The target is the pilus assembly protein PilZ from Methylobacterium.

Target sequence: MLDRRHTGRRDLFRIGELHLPGTSYPLGCLVLDASETGALIEVGFSDVIPDQFRLTVTADALDRRCEVVRRKKRTLGVTFLA

Starting antibody Fv, numbered sequentially along each chain: VH: EVQLVESGGGLVQPGGSLRLSCAASGFIFRNSIIHWVRQAPGKGLEWVASIKVRDGETSYADSVKGRFTISADTSKNTAYLQMNSLRAEDTAVYYCARSPYLDFLSGPGPNYWGQGTLVTVSS VL: DIQMTQSPSSLSASVGDRVTITCRASQSIDDDLAWYQQKPGKAPKLLIYSASYLKSGVPSRFSGSRSGTDFTLTISSLQPEDFATYYCQQSYSEPLTFGQGTKVEIK

Co-folded model of the target and the binder:
Amino acid sequence: MLDRRHTGRRDLFRIGELHLPGTSYPLGCLVLDASETGALIEVGFSDVIPDQFRLTVTADALDRRCEVVRRKKRTLGVTFLA
Amino acid sequence: EVQLVESGGGLVQPGGSLRLSCAASGFIFRNSIIHWVRQAPGKGLEWVASIKVRDGETSYADSVKGRFTISADTSKNTAYLQMNSLRAEDTAVYYCARSPYLDFLSGPGPNYWGQGTLVTVSS
Amino acid sequence: DIQMTQSPSSLSASVGDRVTITCRASQSIDDDLAWYQQKPGKAPKLLIYSASYLKSGVPSRFSGSRSGTDFTLTISSLQPEDFATYYCQQSYSEPLTFGQGTKVEIK
């Protein structure tokens, strides 16, 4: 269950892409929730995801650098960097 | 680069007051939880207070509640700890630390720390 | 309040040794546990977050694991720069609480 104590969060299910340092091909993800400060994303079962990457969501024109701040199995909590 | 720079420490008599400052740069201040964590000489780390910068929500350890006040000024990217009614047991190095604020999760612990400022409460 | 019981309080080891430090939470904290390294006169430095994930830039000889409410920090081959005090810290609920620390010293 997502913690909803924080206002401004929306429950959105979007297809996103992770652009990892040192690779040219993106990894797919599911954006489970997002806000102006960050996102909750779900990644592939076997994906190895570093602490920082770029997240794009084409449908929303989202393109933000992210830092992973919490991990739980395939779910990552990320905060947007400046 | 991320920086947290504490200032305002010093020697003070019991019952006195001090105000600590934590100047922040290199991250989005509004998207942060700022913490004060102290360490008495030769002892471990003790959480003191936190503020969610975006909405101003604060929390305090029982040992300081009613005596200390945490605040933040987004126009200056600076957090403060106002310490009143100081006691000898408040003697410690006070660290400023930052956690990212996440709208949909419990706050993670600090990911960056300042270098600390020493507060000595002694007659 | 959630108590974090850390052991041992100190240990002596040689360069190259495998070092294990444990931390027990007084109740379930999910994976909301971090490990910090602190050298004398310096601020704590985040090593591991979410119980088992290395912070960027931390050497791979550090690892973290969880079994229920028991958490372990392991240094697979101790290096000279690893002599420091290590703290666990839970962020599941306020007040945020730290273990008492483990000082790792030169044998």
């Amino acid at each position: 269950m997502l913690d909803r104590r924080h206002t401004g969060r929306r429950d959105l299910f979007r297809i996103g892409e992770l652009h990892l340092p040192g690779t040219s091909y993106p990894l797919g993800c599911l954006v489970l929730d997002a806000s102006e400060t960050g996102a909750l994303i779900e990644v592939g079962f076997s994906d190895v995801i570093p602490d920082q990457f770029r997240l794009t969501v084409t449908a929303d024109a989202l393109d933000r650098r992210c830092e992973v701040v919490r991990r739980k199995k395939r779910t990552l909590g990320v905060t947007f960097l400046a | 680069e991320v920086q947290l720079v504490e200032s305002g420490g010093g020697l003070v008599q019991p019952g006195g007051s001090l105000r600590l400052s934590c100047a922040a740069s290199g991250f989005i201040f509004r998207n942060s939880i700022i913490h004060w964590v102290r360490q008495a000489p030769g002892k471990g780390l003790e959480w003191v207070a936190s503020i969610k910068v975006r909405d101003g929500e604060t929390s305090y350890a029982d040992s300081v509640k009613g005596r200390f006040t945490i605040s933040a000024d987004t126009s200056k990217n600076t957090a403060y700890l106002q310490m009143n009614s100081l006691r000898a047991e408040d003697t410690a190095v006070y660290y400023c630390a930052r956690s990212p604020y996440l709208d949909f999760l419990s706050g993670p612990g600090p990911n960056y720390w300042g270098q600390g400022t020493l507060v000595t409460v002694s007659s | 309040d959630i108590q974090m019981t850390q052991s041992p309080s100190s240990l002596s080891a040689s360069v190259g040794d495998r070092v294990t430090i444990t931390c027990r939470a007084s109740q379930s904290i999910d994976d909301d546990l971090a490990w910090y390294q602190q050298k004398p006169g310096k601020a704590p430095k985040l090593l591991i977050y979410s119980a088992s994930y290395l912070k960027s830039g931390v050497p791979s000889r550090f690892s973290g694991s969880r079994s229920g409410t028991d958490f372990t920090l392991t240094i697979s081959s101790l290096q000279p720069e690893d002599f420091a005090t290590y703290y666990c810290q839970q962020s599941y609920s306020e007040p945020l609480t730290f273990g008492q620390g483990t000082k790792v010293e030169i044998k």

All structures and outcomes here are computed predictions, and no binding was measured.

The first candidate makes the swap VH Pro100Ala in CDR-H3, where the proline rests against target Val69 and Thr79. Predicted affinity rises, and this becomes the working design. Alanine keeps both contacts, while VH Arg98 gains a salt bridge to target Glu67, VH Tyr112 hydrogen-bonds to the same glutamate, and VH Ile28 reaches target Leu81. Removing the proline ring may let the loop settle differently, with a methyl group still enough to cover the spot.

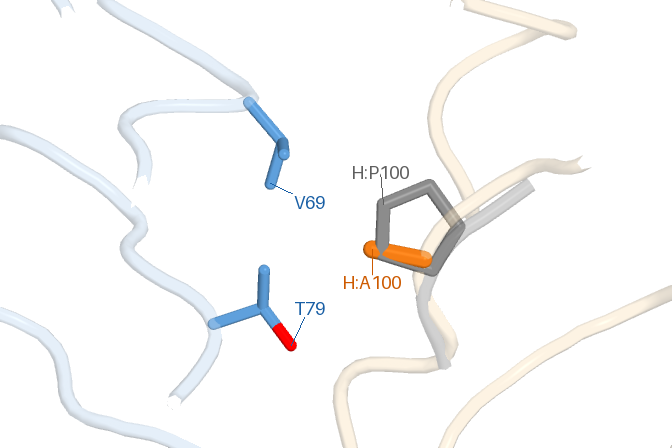
VH Pro100Ala beside target Val69 and Thr79, with the old side chain in gray, the new one in orange and target residues in blue. These views use one predicted model apiece and draw its polar contacts as dashes; the text goes by what most predictions agree on, which may be fewer bonds.

VL Lys55Arg changes a CDR-L2 lysine that forms a salt bridge with target Glu67. Predicted affinity holds about level, and the working design keeps lysine. Arginine makes the same bridge, which suggests that either positive side chain can serve.

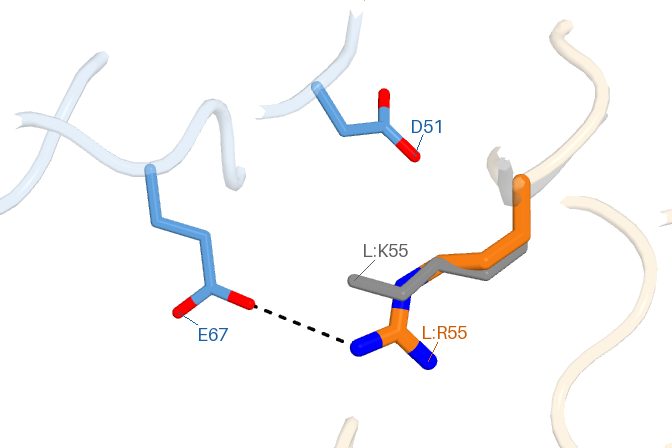
VL Lys55Arg with target Asp51 and Glu67.

The next candidate pairs VH Asn31Arg in CDR-H1 with VH Asp103Ser in CDR-H3. The asparagine lies against target Thr37, and the aspartate hydrogen-bonds to target Ser35. Together the swaps are predicted to destabilize the complex severely, and both are dropped. The antibody can no longer be placed reliably, so there are no new contacts to read. A bulky arginine could crowd this target loop, or serine could be too short to keep the hydrogen bond, but the two effects cannot be separated.

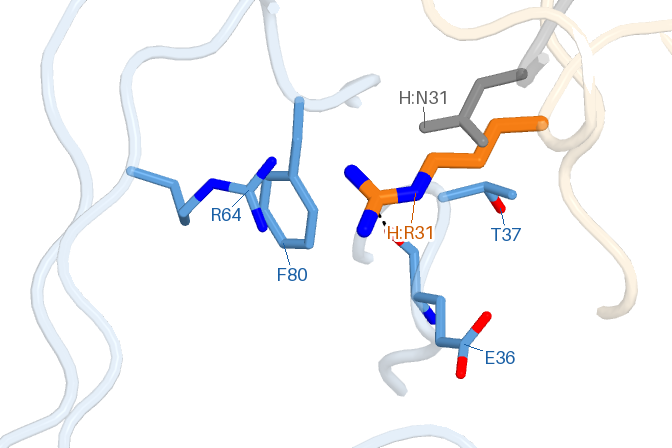
VH Asn31Arg with target Glu36, Thr37, Arg64 and Phe80.

VL Lys55Ala returns to the lysine paired with target Glu67. Predicted affinity falls, so lysine stays. Alanine only grazes target Asp51, and the salt bridge is gone. Also lost are the hydrogen bond from VH Tyr112 to target Glu67 and the contacts of VH Ile28 with target Ala82 and VH Leu102 with target Gly77. Since arginine is tolerated and alanine is costly, a long, positive side chain seems to suit this acidic patch.

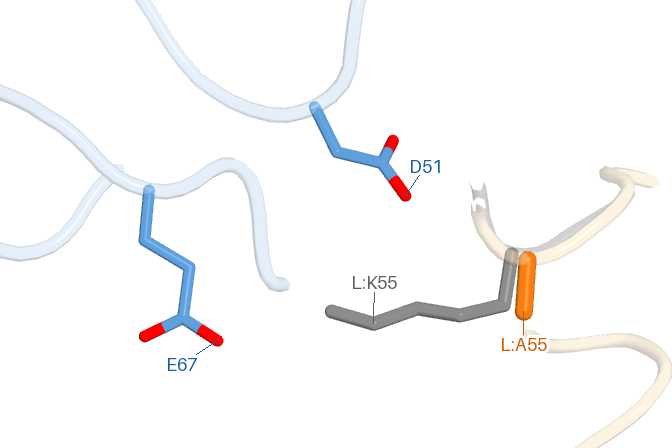
VL Lys55Ala with target Asp51 and Glu67.

VL Ser52Thr in CDR-L2 comes together with VL Glu94Leu in CDR-L3, and neither original residue has a lasting contact with the target. The pair is predicted to stabilize the complex, and both swaps enter the working design. The new side chains make no persistent contact either. Elsewhere, VH Leu102 picks up target Val78, while VH Arg98 loses its bridge to target Glu67 and VH Leu105 leaves target Leu40. These shifts do not explain the gain, and neither swap can be credited alone.

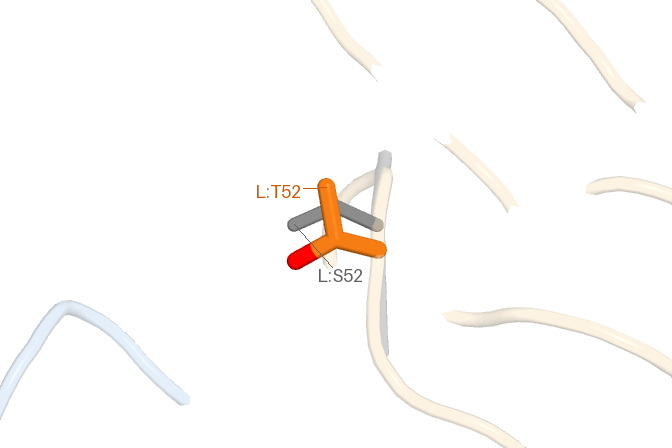
VL Ser52Thr, with no target residue near enough to be drawn.

Another candidate combines VH Arg30Asp in CDR-H1 with VL Lys55Ala. The arginine forms a salt bridge with target Glu36, and the lysine forms one with target Glu67. Predicted affinity falls steeply, and neither swap is kept. No dependable bound arrangement emerges. The alanine is already unfavorable alone, and placing a negative charge near target Glu36 plausibly adds repulsion, though the aspartate is not tested by itself.

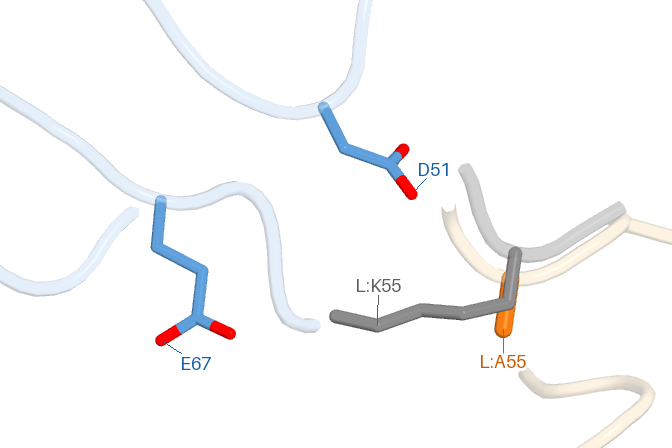
The VL Lys55Ala swap of this pair, with target Asp51 and Glu67.

VH Pro108Gly removes a CDR-H3 ring that sits against target Val69. The predicted stability of the complex is about the same, and the working design is unchanged. Glycine has no sustained contact with the target. VH Arg98 and VH Asn111 gain polar contacts with target Glu67, and VL Tyr53 hydrogen-bonds to the backbone of target Lys73, while VH Leu102 and VH Tyr112 lose their packing against target Val78 and Glu67, respectively. Either the proline contributes little, or the gains offset the losses.

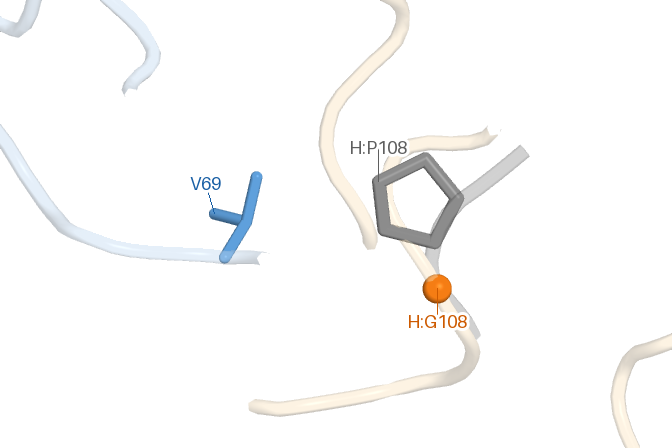
VH Pro108Gly with target Val69.

VH Ile28Glu puts a charge in CDR-H1, where isoleucine nestles against Leu81 and Ala82 at the end of the target chain. The swap is predicted to destabilize the complex and is set aside. Glutamate keeps the contact with target Ala82 but loses Leu81, probably because a carboxylate is a poor partner for that nonpolar side chain.

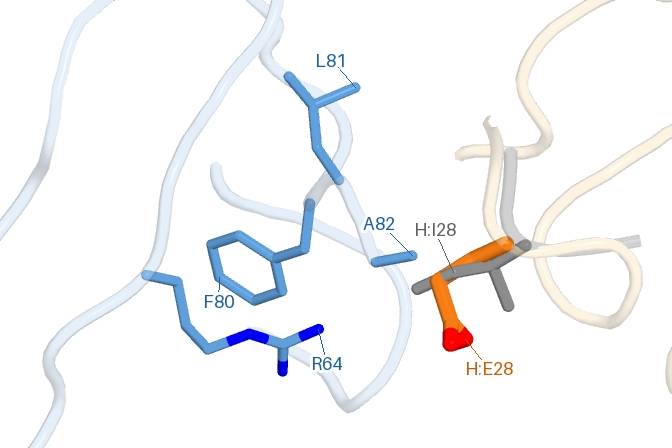
VH Ile28Glu with target Arg64, Phe80, Leu81 and Ala82.

VH Ile28Thr replaces the same isoleucine, against target Leu81 and Ala82, with a smaller residue that is also branched. Here predicted affinity falls sharply, and isoleucine remains. Threonine merely brushes target Ala82. Its shorter reach and polar hydroxyl likely leave the patch uncovered, whereas the methylene groups of glutamate can still supply some packing.

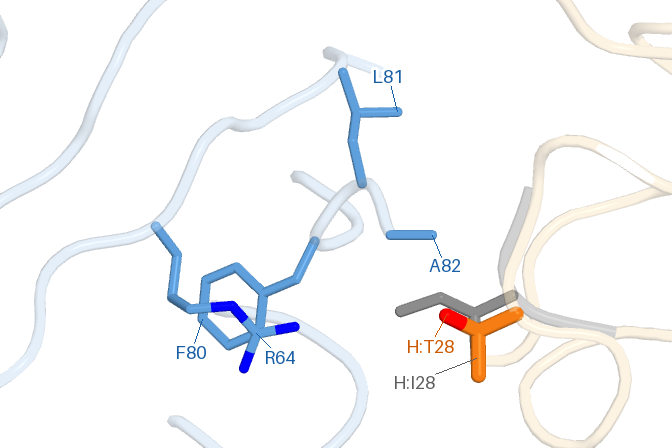
VH Ile28Thr with target Arg64, Phe80, Leu81 and Ala82.

With VH Ile28Tyr, an aromatic ring takes the isoleucine's place beside target Leu81 and Ala82. Predicted affinity falls, and the swap is not carried forward. Tyrosine touches both residues. VH Asn31 gains hydrogen bonds to target Thr79 and the backbone of target Thr37, and VH Arg98 regains target Glu67, but VH Arg30 loses its salt bridge to target Glu36. The contacts alone do not account for the result. A large, flat ring may fit less well than isoleucine and displace the surrounding loop.

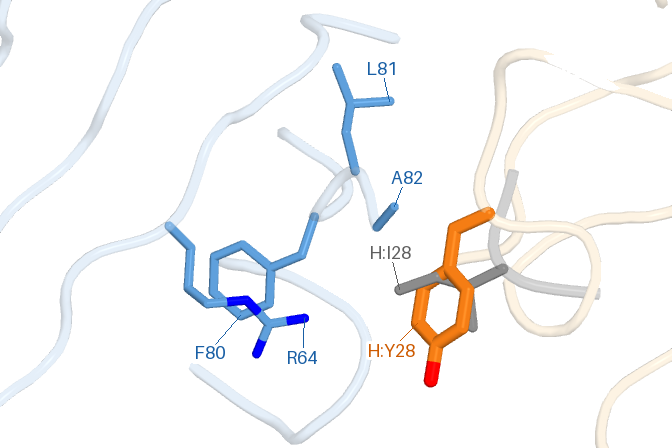
VH Ile28Tyr with target Arg64, Phe80, Leu81 and Ala82.

VH Ile28Val is tried alongside VH Phe104Asn. The isoleucine contacts target Leu81 and Ala82, and the CDR-H3 phenylalanine spreads over target Asp33, Ala34, Gly38, Ala39 and Leu40. This candidate is predicted to destabilize the complex, so both swaps are discarded. Valine retains the isoleucine's partners, but asparagine reaches only target Asp33, to which it hydrogen-bonds. Among other shifts, VH Leu105 moves onto target Leu40 and VH Leu102 trades target Val78 for Val69. Losing the broad aromatic cover is a plausible cause, although the smaller valine may share the blame.

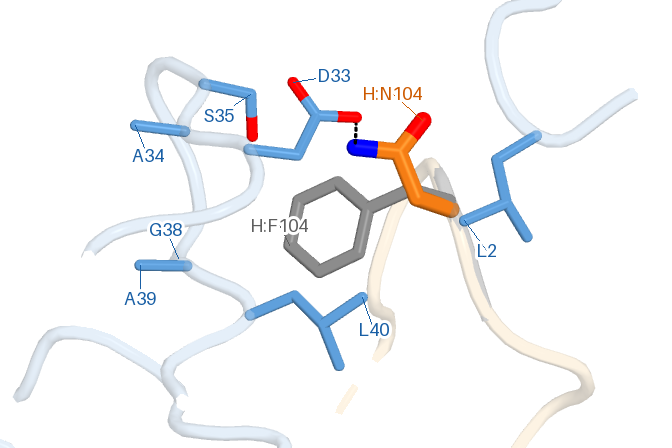
VH Phe104Asn with target Leu2, Asp33, Ala34, Ser35, Gly38, Ala39 and Leu40.

VH Pro108Ile revisits the CDR-H3 proline that leans on target Val69. Predicted affinity rises markedly, and the swap joins the working design. Isoleucine contacts both Val69 and Arg70 of the target. VH Arg98 recovers its salt bridge with target Glu67, and VH Asp103 hydrogen-bonds to target Thr37 through side chain and backbone. Because glycine here changes little, removing proline is unlikely to be the whole explanation. The larger nonpolar side chain probably fills space along the target strand and helps seat the rest of the loop.

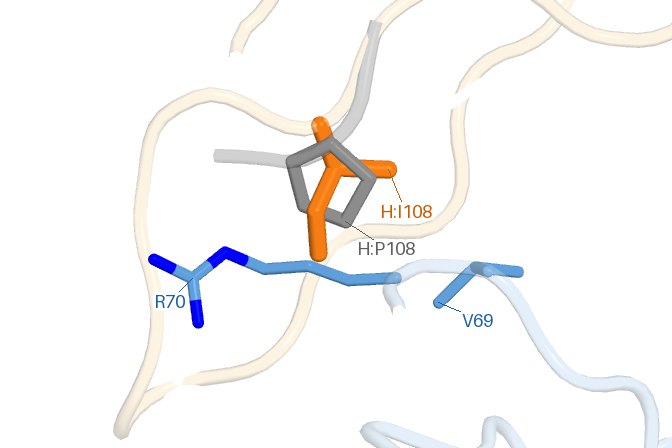
VH Pro108Ile with target Val69 and Arg70.

VL Tyr49Phe takes the hydroxyl off a framework tyrosine that hydrogen-bonds to target Asp51 and Arg71 and lies along target Val68 through Arg71. There is little change in predicted affinity, and tyrosine is retained. Phenylalanine preserves the packing along the strand but gives up target Asp51 and the hydrogen bonds. VH Leu105 gains target Leu40, and VH Arg98 loses its bridge to target Glu67. The hydroxyl appears to add little net benefit, perhaps because water can satisfy the same partners.

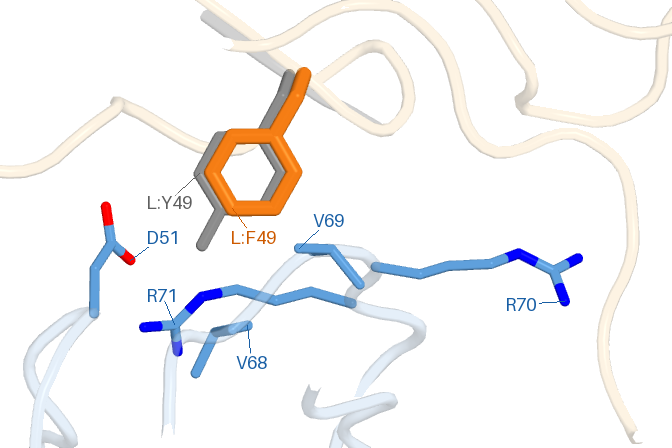
VL Tyr49Phe with target Asp51, Val68, Val69, Arg70 and Arg71.

VH Ser106Lys and VL Tyr53Phe make up the next candidate. The CDR-H3 serine just skims target Arg70, while the CDR-L2 tyrosine rests on target Arg71 and hydrogen-bonds to the backbone of target Lys73. The complex is predicted to be about as stable as before, and neither swap is adopted. Lysine is as marginal a contact as serine, and phenylalanine stays on target Arg71 without the hydrogen bond. Unless the two effects cancel, this hydroxyl also looks dispensable.

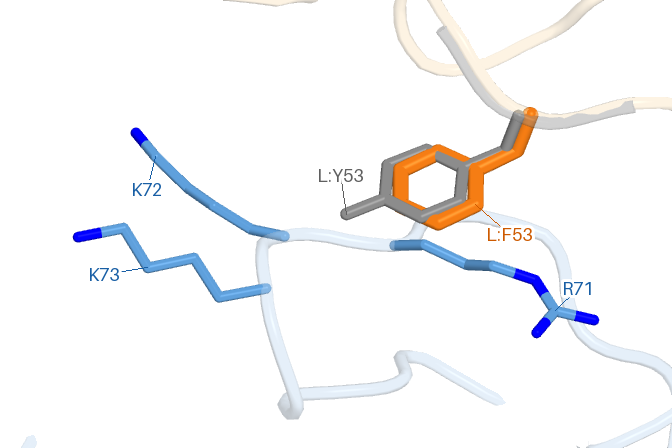
VL Tyr53Phe with target Arg71, Lys72 and Lys73.

VH Arg54Tyr alters a CDR-H2 arginine that, in the working design, has only glancing contact with target Glu36 and Thr37. Predicted affinity is essentially unmoved, so arginine stays. Tyrosine hydrogen-bonds to target Glu36 and settles against target Thr37. These added contacts may only just repay the cost of displacing water from a polar loop.

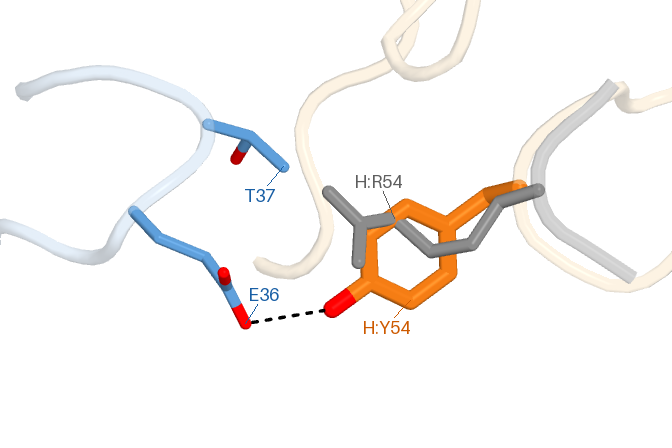
VH Arg54Tyr with target Glu36 and Thr37.

VH Leu102Ile is combined with VL Tyr49Leu. The CDR-H3 leucine touches target Thr37, Gly77, Val78 and Thr79, and the tyrosine spans target Asp51 and Val68 through Arg71. Predicted affinity stays roughly where it is, and the working design takes neither swap. Isoleucine contacts target Gly38, Val78 and Thr79, while the new VL leucine reaches only target Arg70 and Arg71. The salt bridges from VL Asp30 to target Arg70 and from VL Lys55 to target Glu67 disappear. In exchange, VL Asp32 pairs with target Lys72, VH Phe104 reaches target Arg5, and VH Leu105 meets target Leu40. The interface seems to compensate by redistributing its contacts.

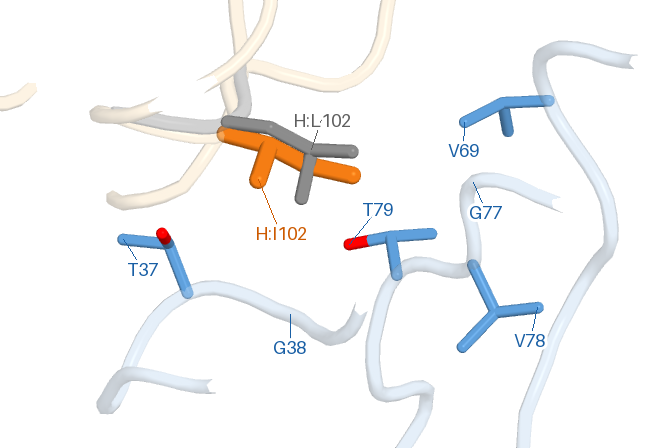
VH Leu102Ile with target Thr37, Gly38, Val69, Gly77, Val78 and Thr79.

The best design overall carries VH Pro100Ala, VH Pro108Ile, VL Ser52Thr and VL Glu94Leu. Its predicted affinity is far above that of the starting antibody, and its interface is modelled with confidence.

Final sequence: VH: EVQLVESGGGLVQPGGSLRLSCAASGFIFRNSIIHWVRQAPGKGLEWVASIKVRDGETSYADSVKGRFTISADTSKNTAYLQMNSLRAEDTAVYYCARSAYLDFLSGIGPNYWGQGTLVTVSS VL: DIQMTQSPSSLSASVGDRVTITCRASQSIDDDLAWYQQKPGKAPKLLIYSATYLKSGVPSRFSGSRSGTDFTLTISSLQPEDFATYYCQQSYSLPLTFGQGTKVEIK

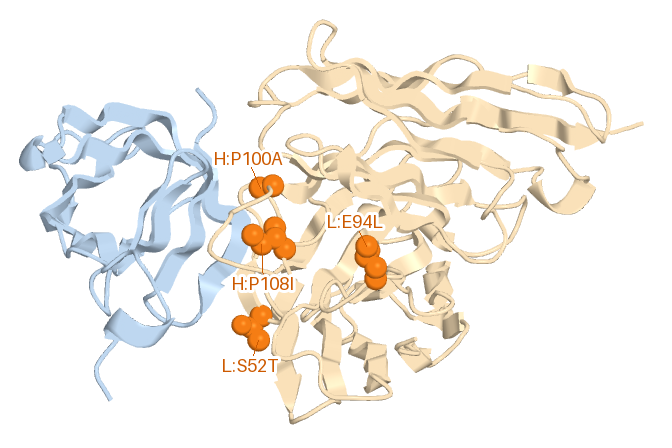
The whole final complex, with the target in pale blue, the antibody in pale orange and the side chains that differ from the start as orange spheres.

Against PilZ, the predictions favor a CDR-H3 that lays nonpolar side chains across the target's strands. The best-supported choices are a small alanine at VH 100, over target Val69 and Thr79, and a larger isoleucine at VH 108, over target Val69 and Arg70. Both do better than proline. An aliphatic residue at VH 102 and phenylalanine at VH 104 complete this surface, although those positions are varied only in paired swaps. In CDR-H1, isoleucine at VH 28 suits the target's nonpolar chain end better than glutamate, tyrosine or, especially, threonine.

Around this core, the predictions favor matching charges, most clearly lysine or arginine at VL 55 near target Glu67 and Asp51. The best design also sets VL Asp30 against target Arg70 and Lys72, and VL Tyr49 and Tyr53 against target Arg71, though their hydroxyls appear optional. The swaps at VL 52 and 94 help as a pair for reasons the contacts leave open. Changes to avoid are trimming VL 55 to alanine, particularly along with an acid at VH 30, pairing arginine at VH 31 with serine at VH 103, and pairing valine at VH 28 with asparagine at VH 104. An extra hydrogen bond, as at VH 54, is not by itself enough to raise predicted affinity.